# Mutational analysis of a minibinder designed against ribosome-binding factor A

The site on ribosome-binding factor A (Terrabacteria group) posed a problem of mixed chemistry. A binder had to cover nonpolar side chains and pair with exposed backbone while accommodating both acidic and basic residues nearby. All structures and binding outcomes reported here were computed rather than measured.

Target sequence: MTRRSEKISYTLKKALSDIVQSKRELEFGVMVSISDVKVTPDLSQAKVFISVLGDSESKNQVKKKLELNVGLIKRSLPKYIQLRKIPAIKFFLDDTLENAERIQRLIDEANSSSKIQ

Starting binder, 63 residues: SARRREVFRRMLRFARLLARVKGPGPINIFPLDRESGNYYRLIFDPRTGKAELKARPYDPNRQ

This is the structural model for those sequences.
């Protein structure tokens, strides 16, 4: 959690978002965001947190699609960011969206907008 | 179109929800919308409230 690793994490998050837009292999039928990236100071590992608006099946399918395409993602990174080395990338589902949806539902008192579509 | 506005509205709702829990950095939302034939990207800046919507055609030959 150094300032250098925070800067790299921010830039990497932006680069990964650009890659997802550019690659047809990374098209999702549900709403997806790269919500956080945490990179180790030596650039050996990057933890990529994914928020998905959907049920558990949809969340697991998005994570699996990202994992199956990690090679493509890593090969694309040098086009978007200059790094001393390309980190190992590991994807995690981010559950904070579900907490925010619960709070928003209490405010709104109704709707099904938390569902996929 | 009506479909594009509906997709945009849903992306904005999702982006605003994420902004409440993830802080002030830019938020990117990616859905494939098979009905319109587009893959969308919403870029939302919570500090300004500005949103940018990009779209590219979905290639049906890959489906």
């Amino acid at each position: 959690m150094t300032r250098r690793s925070e800067k790299i994490s921010y830039t990497l998050k932006k680069a990964l978002s650009d890659i997802v837009q550019s690659k047809r292999e990374l098209e999702f039928g549900v709403m997806v965001s790269i919500s956080d990236v945490k990179v180790t100071p030596d650039l050996s590992q990057a933890k990529v947190f994914i928020s998905v608006l959907g049920d558990s099946e949809s969340k697991n399918q998005v994570k699996k699609k990202l994992e199956l395409n990690v090679g493509l993602i890593k090969r694309s990174l040098p086009k978007y960011i200059q790094l001393r080395k390309i980190p190992a990338i590991k994807f995690f589902l981010d559950d904070t969206l579900e907490n925010a949806e619960r709070i928003q539902r209490l405010i709104d008192e109704a709707n099904s907008s938390s569902k996929i579509q | 179109s009506a479909r594009r506005r509906e997709v945009f509205r849903r992306m904005l709702r999702f982006a605003r929800l994420l902004a409440r829990v993830k802080g002030p950095g830019p938020i990117n939302i990616f859905p494939l919308d098979r009905e319109s034939g587009n893959y969308y990207r919403l870029i939302f800046d919570p500090r300004t409230g500005k949103a940018e919507l990009k779209a590219r055609p979905y290639d049906p030959n890959r489906q």

In the starting model, the binder's first helix lay against target M31, L53 and L97, and its first strand paired with the target backbone at F28 and V32. Its other strands reached target D18, Q21 and E27. A script chose the mutations, and each variant was compared with the parent sequence, the best design up to that point.

## L18Y

L18Y left the predicted hold on the target much looser than that of the parent sequence. Binder L18, in the first helix, had rested against target L97, and the variant could not be placed reliably. The larger ring and its hydroxyl may have been hard to fit into this nonpolar contact. L18 was retained.

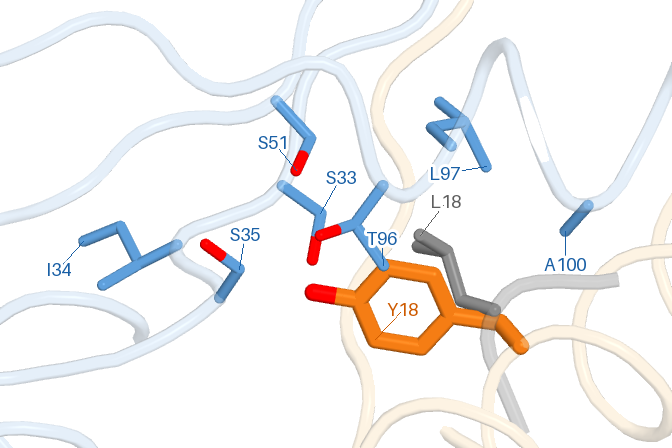
L18Y near target S35, S51 and L97, with the old side chain gray, the new one orange and target residues blue. Only one of the repeated predictions is pictured each time, with dashes for its possible hydrogen bonds; the description keeps to bonds found in a majority of the models.

## R10K/Y39R

R10K/Y39R counted as a loss for predicted binding and was discarded. Binder R10 had touched target M31 from the helix, while Y39, in the second strand, had hydrogen-bonded to the backbone of target L26 and leaned on E27. No dependable binding mode emerged. Arginine may have been a poor substitute for the ring and hydroxyl, but the mutations were not separated.

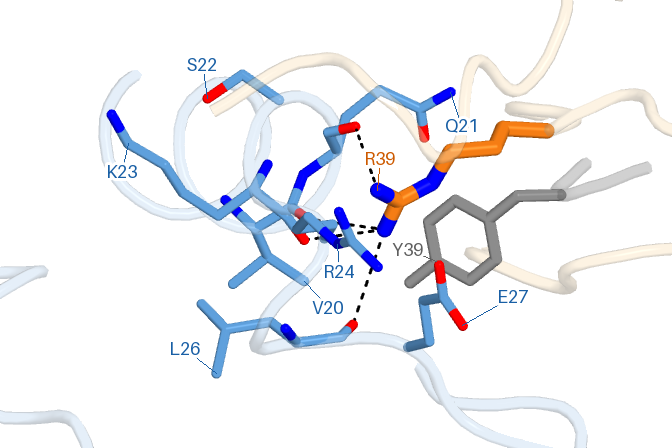
Y39R near target R24, L26 and E27.

## F30R/L32F

Relative to the parent sequence, F30R/L32F gave a far poorer predicted binder and was dropped. Both positions belonged to the pairing strand, with backbone hydrogen bonds from binder F30 to target V32 and from binder L32 to target F28. The F30 ring had also covered target S17, V20 and Q21. The variant's placement was uncertain, although putting a charge in place of that ring was a plausible cost.

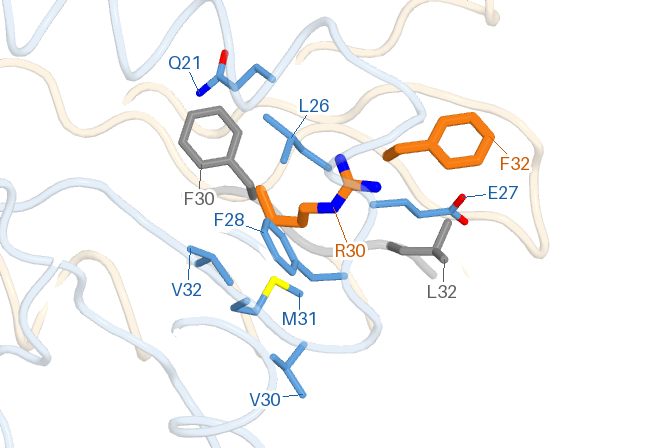
F30R/L32F near target Q21, F28 and V32.

## R62Y

With R62Y, predicted binding stayed about where it was. Binder R62, in the terminal loop, had lain against the similarly charged target R24. Tyrosine kept the contact without the repulsion, and binder R41 packed more closely on target D18. The loop apparently contributed little either way, and the parent sequence was kept.

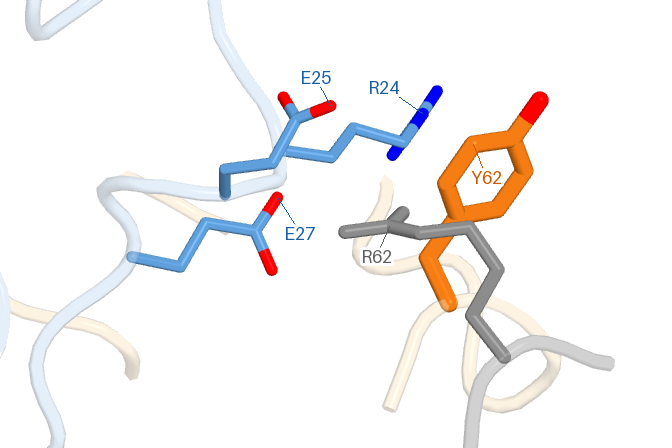
R62Y near target R24, E25 and E27.

## I29K/P31F

I29K/P31F greatly loosened the modelled hold on the target and was not carried forward. Binder I29 and P31, on the same face of the first strand, had both contacted target M31. The model found no convincing arrangement for the variant. A charge at position 29 may have been ill suited to the methionine, though the added ring at 31 could not be excluded as a cause.

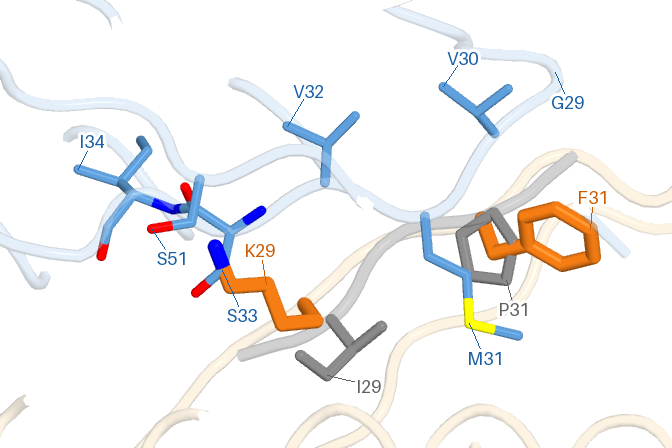
I29K/P31F laid onto the earlier design's pose, near target V30, M31 and S33.

## R56E

R56E was judged unfavorable for predicted binding. From the third strand, binder R56 had donated a hydrogen bond to the backbone of target Q21 and formed a salt bridge with E27. The variant's geometry was unresolved, but glutamate could supply neither interaction and would be expected to repel target E27. R56 was retained.

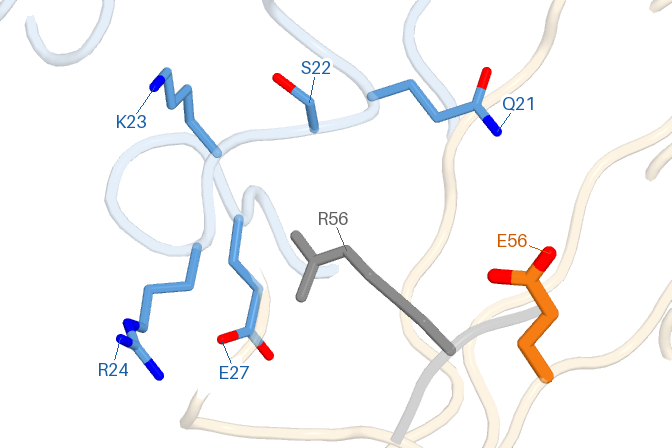
R56E near target Q21, R24 and E27.

## R10D/R41E

Compared with the parent sequence, R10D/R41E was predicted to bind far more poorly, and it was set aside. Binder R10 had touched target M31, and R41, in the second strand, had paired with target D18 and lain along Q21. No reliable complex was obtained. Facing target D18 with another acid was a likely penalty, although the aspartate at 10 may also have contributed.

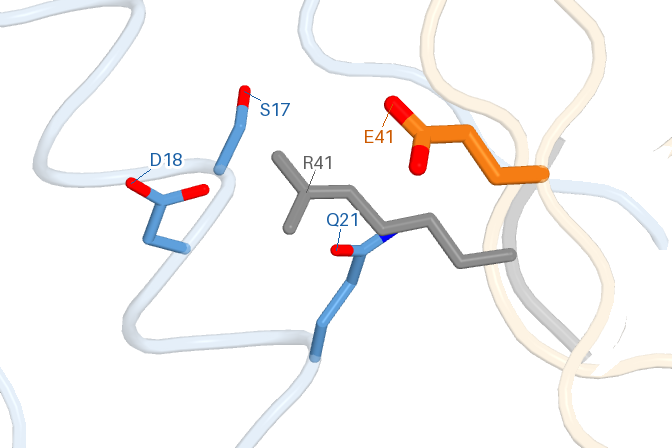
R41E near target S17, D18 and Q21.

## R10S/N28K

For R10S/N28K, predicted binding worsened, and neither mutation was kept. Binder N28, in the first strand, had contacted target S17 and made a backbone hydrogen bond with S33. The variant could not be positioned with confidence. Lysine may have been repelled by nearby target K14, while serine at 10 offered less reach toward target M31.

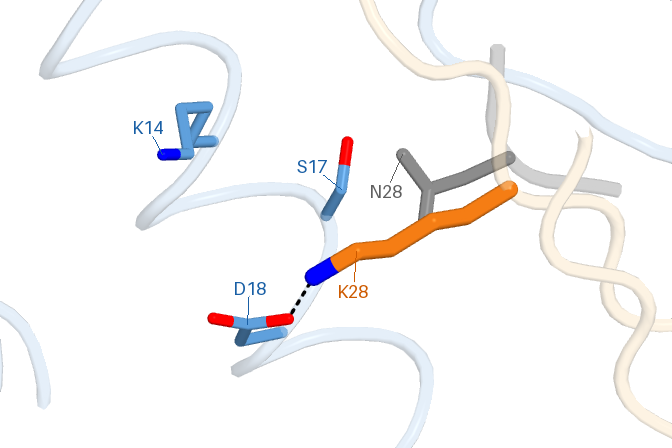
N28K near target K14, S17 and D18.

## L17R

L17R left the predicted hold on the target much tighter, and the variant became the parent sequence. Binder L17 had lain against target A100, E101 and Q104, a partly polar stretch of helix. Arginine instead packed against target L97 and formed a salt bridge with E101, and binder V21 also gained contact with L97. Arginine probably suited this border because its aliphatic stem could cover the leucine while its charged tip reached the acid.

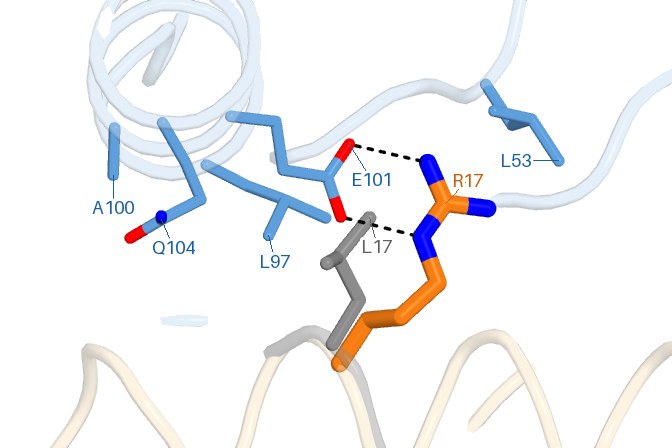
L17R near target L97, A100, E101 and Q104.

## K22H/P26E

K22H/P26E was scored as a gain for predicted binding, and both mutations were carried forward. At binder position 22, histidine kept the contact with target S35 and exchanged the salt bridge to D94 for a hydrogen bond. In the following loop, P26 had rested on target Y10, whereas E26 made a backbone hydrogen bond with target K13 and a salt bridge with K14. Binder L18 lost contact with target S51. An acid beside the lysines was a reasonable source of improvement, but neither mutation was tested alone.

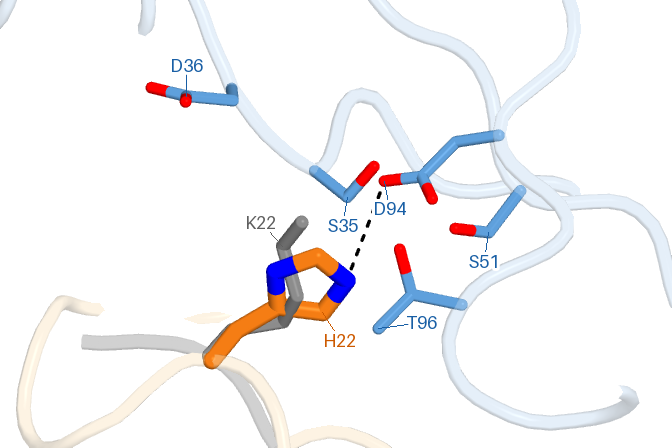
K22H near target S35, D94 and T96.

## N28E/L32I

Against the parent sequence, N28E/L32I made a much poorer predicted binder and was rejected. Binder E28 kept the backbone bond with target S33 and traded contact with S17 for a salt bridge to K14. Binder I32 touched target E27 but no longer paired with F28.

Binder F30 left target V20 and Q21 for S33, and P31 lost target M31. New contacts from binder F14 to target V52 and binder R34 to target E27 did not compensate. The strand appeared to have shifted, at a cost greater than the added salt bridges repaid.

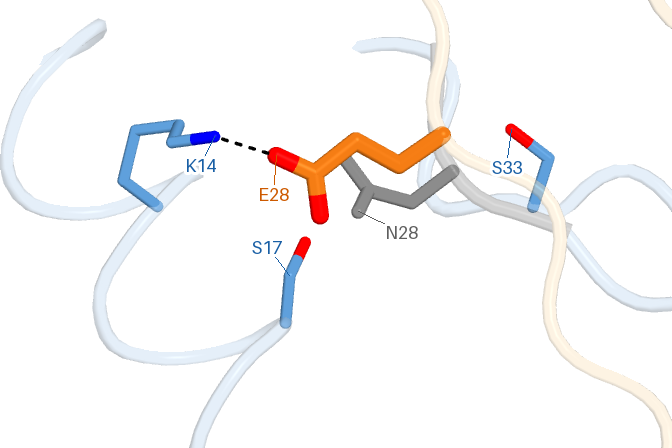
N28E near target K14, S17 and S33.

## H22N/R56S

With H22N/R56S, computed binding fell sharply, and the parent sequence stood. Binder N22 only grazed target S35 and lacked the hydrogen bond to D94. Binder S56 touched target Q21 but lost the backbone bond to it and the salt bridge to E27.

Binder N28, F30 and P31 lost their respective contacts with target S17, Q21 and M31, although F30 reached target I34 and binder Y39 hydrogen-bonded to E27. The shorter side chains probably loosened anchors on either side of the pairing strand.

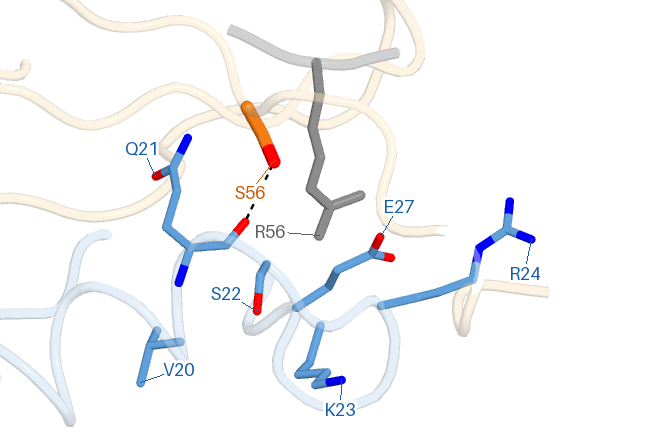
R56S near target Q21, R24 and E27.

## I29V/F30N

I29V/F30N left the expected hold on the target far looser and was discarded. Binder V29 still touched target M31, and N30 kept the backbone pairing with V32, but the packing against target S17, V20 and Q21 disappeared. Binder L18 also lost target L97, E26 its bond with K13, and R41 its contact with S17. Loss of the ring was the likelier cause, suggesting that backbone pairing alone was insufficient.

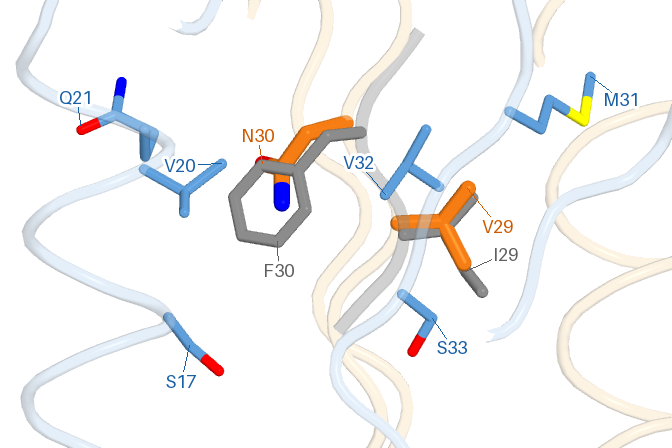
I29V/F30N near target S17, V20, Q21, M31 and V32.

## P31K/R62H

P31K/R62H ranked as a large gain for predicted binding and became the parent sequence. Binder P31 had contacted only target M31, whereas K31 lay along G29, V30 and M31 and hydrogen-bonded to the G29 backbone. Binder H62 scarcely reached target R24, giving up both the repulsion from it and a salt bridge with E27 seen in the parent. The neutral result for R62Y pointed toward position 31, without isolating it. Replacing proline there may also have favored a more regular strand.

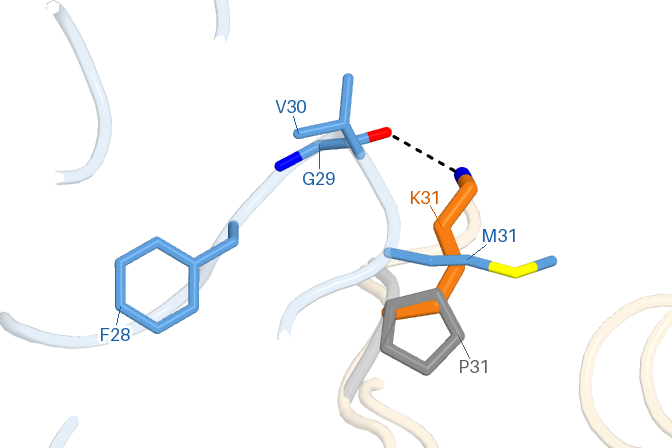
P31K near target F28, G29, V30 and M31.

## R17F/L32W

Relative to the parent sequence, R17F/L32W yielded a poorer predicted binder and was not adopted. Binder F17 made no persistent contact, forfeiting the packing on target L97 and the salt bridge with E101. Binder W32 merely preserved the backbone pairing with target F28. Binder V21 lost target L97, and K31 lost G29 and V30. The result was consistent with a preference for arginine at 17, although tryptophan may have disturbed the strand.

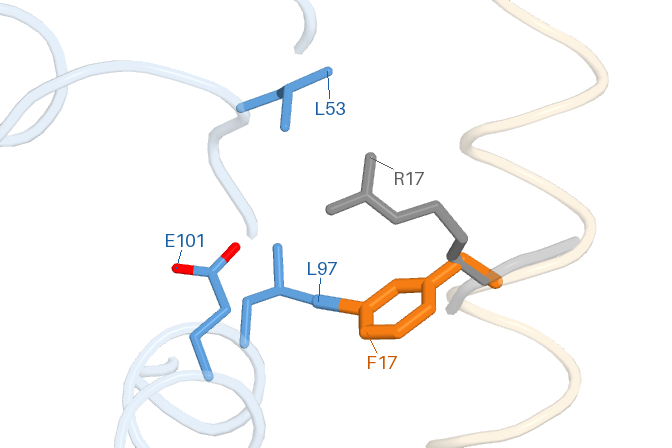
R17F near target L53, L97 and E101.

## R10E/I29M

For R10E/I29M, modelled binding declined, and the variant was dropped. Binder R10 had only brushed target M31 in the parent, while E10 and M29 both rested against it. Binder K31, however, lost contact with target G29 and V30. Altered packing around target M31 may have displaced the lysine, but the contacts did not show which mutation was responsible.

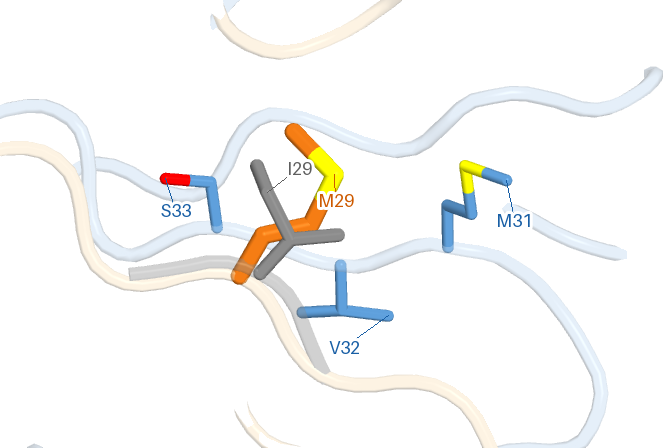
I29M near target M31, V32 and S33.

## K31Y/Y39S

K31Y/Y39S left the predicted hold on the target essentially as it was, so the parent sequence remained. Binder Y31 covered target G29, V30 and M31 without lysine's hydrogen bond. Binder S39 lost the bond to the target L26 backbone and hardly reached E27, which binder L32 and Y58 now contacted. Gains and losses may have cancelled. The tolerated ring at 31 also made I29K the more likely liability in I29K/P31F.

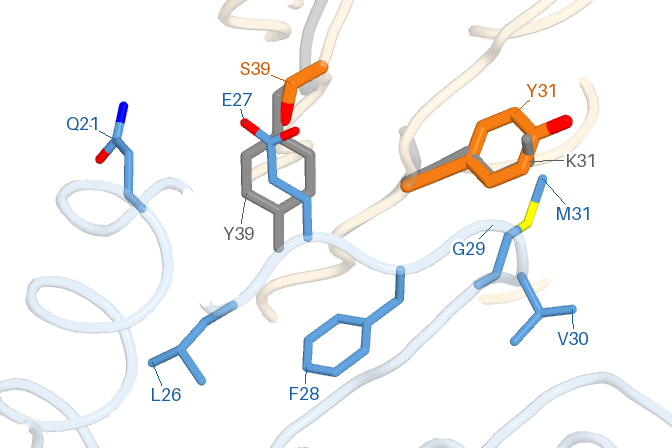
K31Y/Y39S near target L26, E27, G29, V30 and M31.

## Final design and preferences of the site

The best design carried L17R/K22H/P26E/P31K/R62H. It was predicted to bind far better than the starting binder, with a confidently modelled interface.

Final sequence: SARRREVFRRMLRFARRLARVHGPGEINIFKLDRESGNYYRLIFDPRTGKAELKARPYDPNHQ

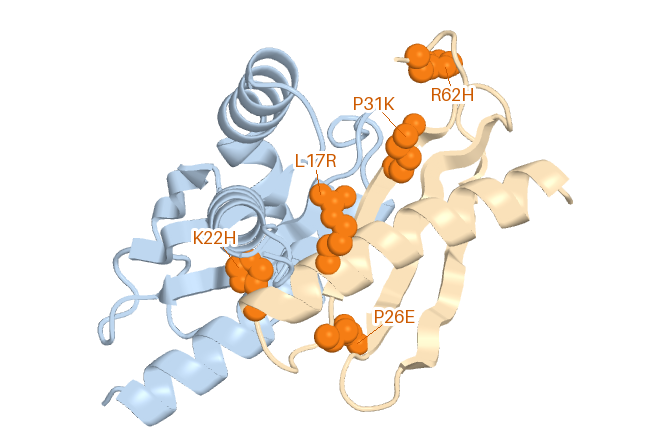
The final complex, with the target pale blue, the binder pale orange and side chains that differ from the start as orange spheres.

The predictions favored an intact strand pairing from binder positions 30 and 32 to target V32 and F28, with phenylalanine at 30 covering target V20 and its neighbors. Binder M11, F14, L18, V21 and I29 supplied nonpolar packing around target M31 and L97. Position 31 appeared to suit a side chain large enough to span target G29 to M31, either lysine or tyrosine.

Around this core, the models favored complementary charges: binder R17 for target E101, R41 for D18, R56 for E27 and E26 for K14. Binder H22 provided a hydrogen bond to target D94. The clearest single gain came from arginine at 17, while position 62 seemed permissive.

The predictions argued against tyrosine at binder position 18 and glutamate at 56. With less certainty, because the mutations came in pairs, they disfavored a polar residue at 30, an acid at 41, a charge at 28 or 29, and short side chains at 22 and 56. Every variant altering R10 or L32 also fared worse, though neither was changed alone. Overall, they favored adding charge pairs only where the strand pairing and its packing remained intact.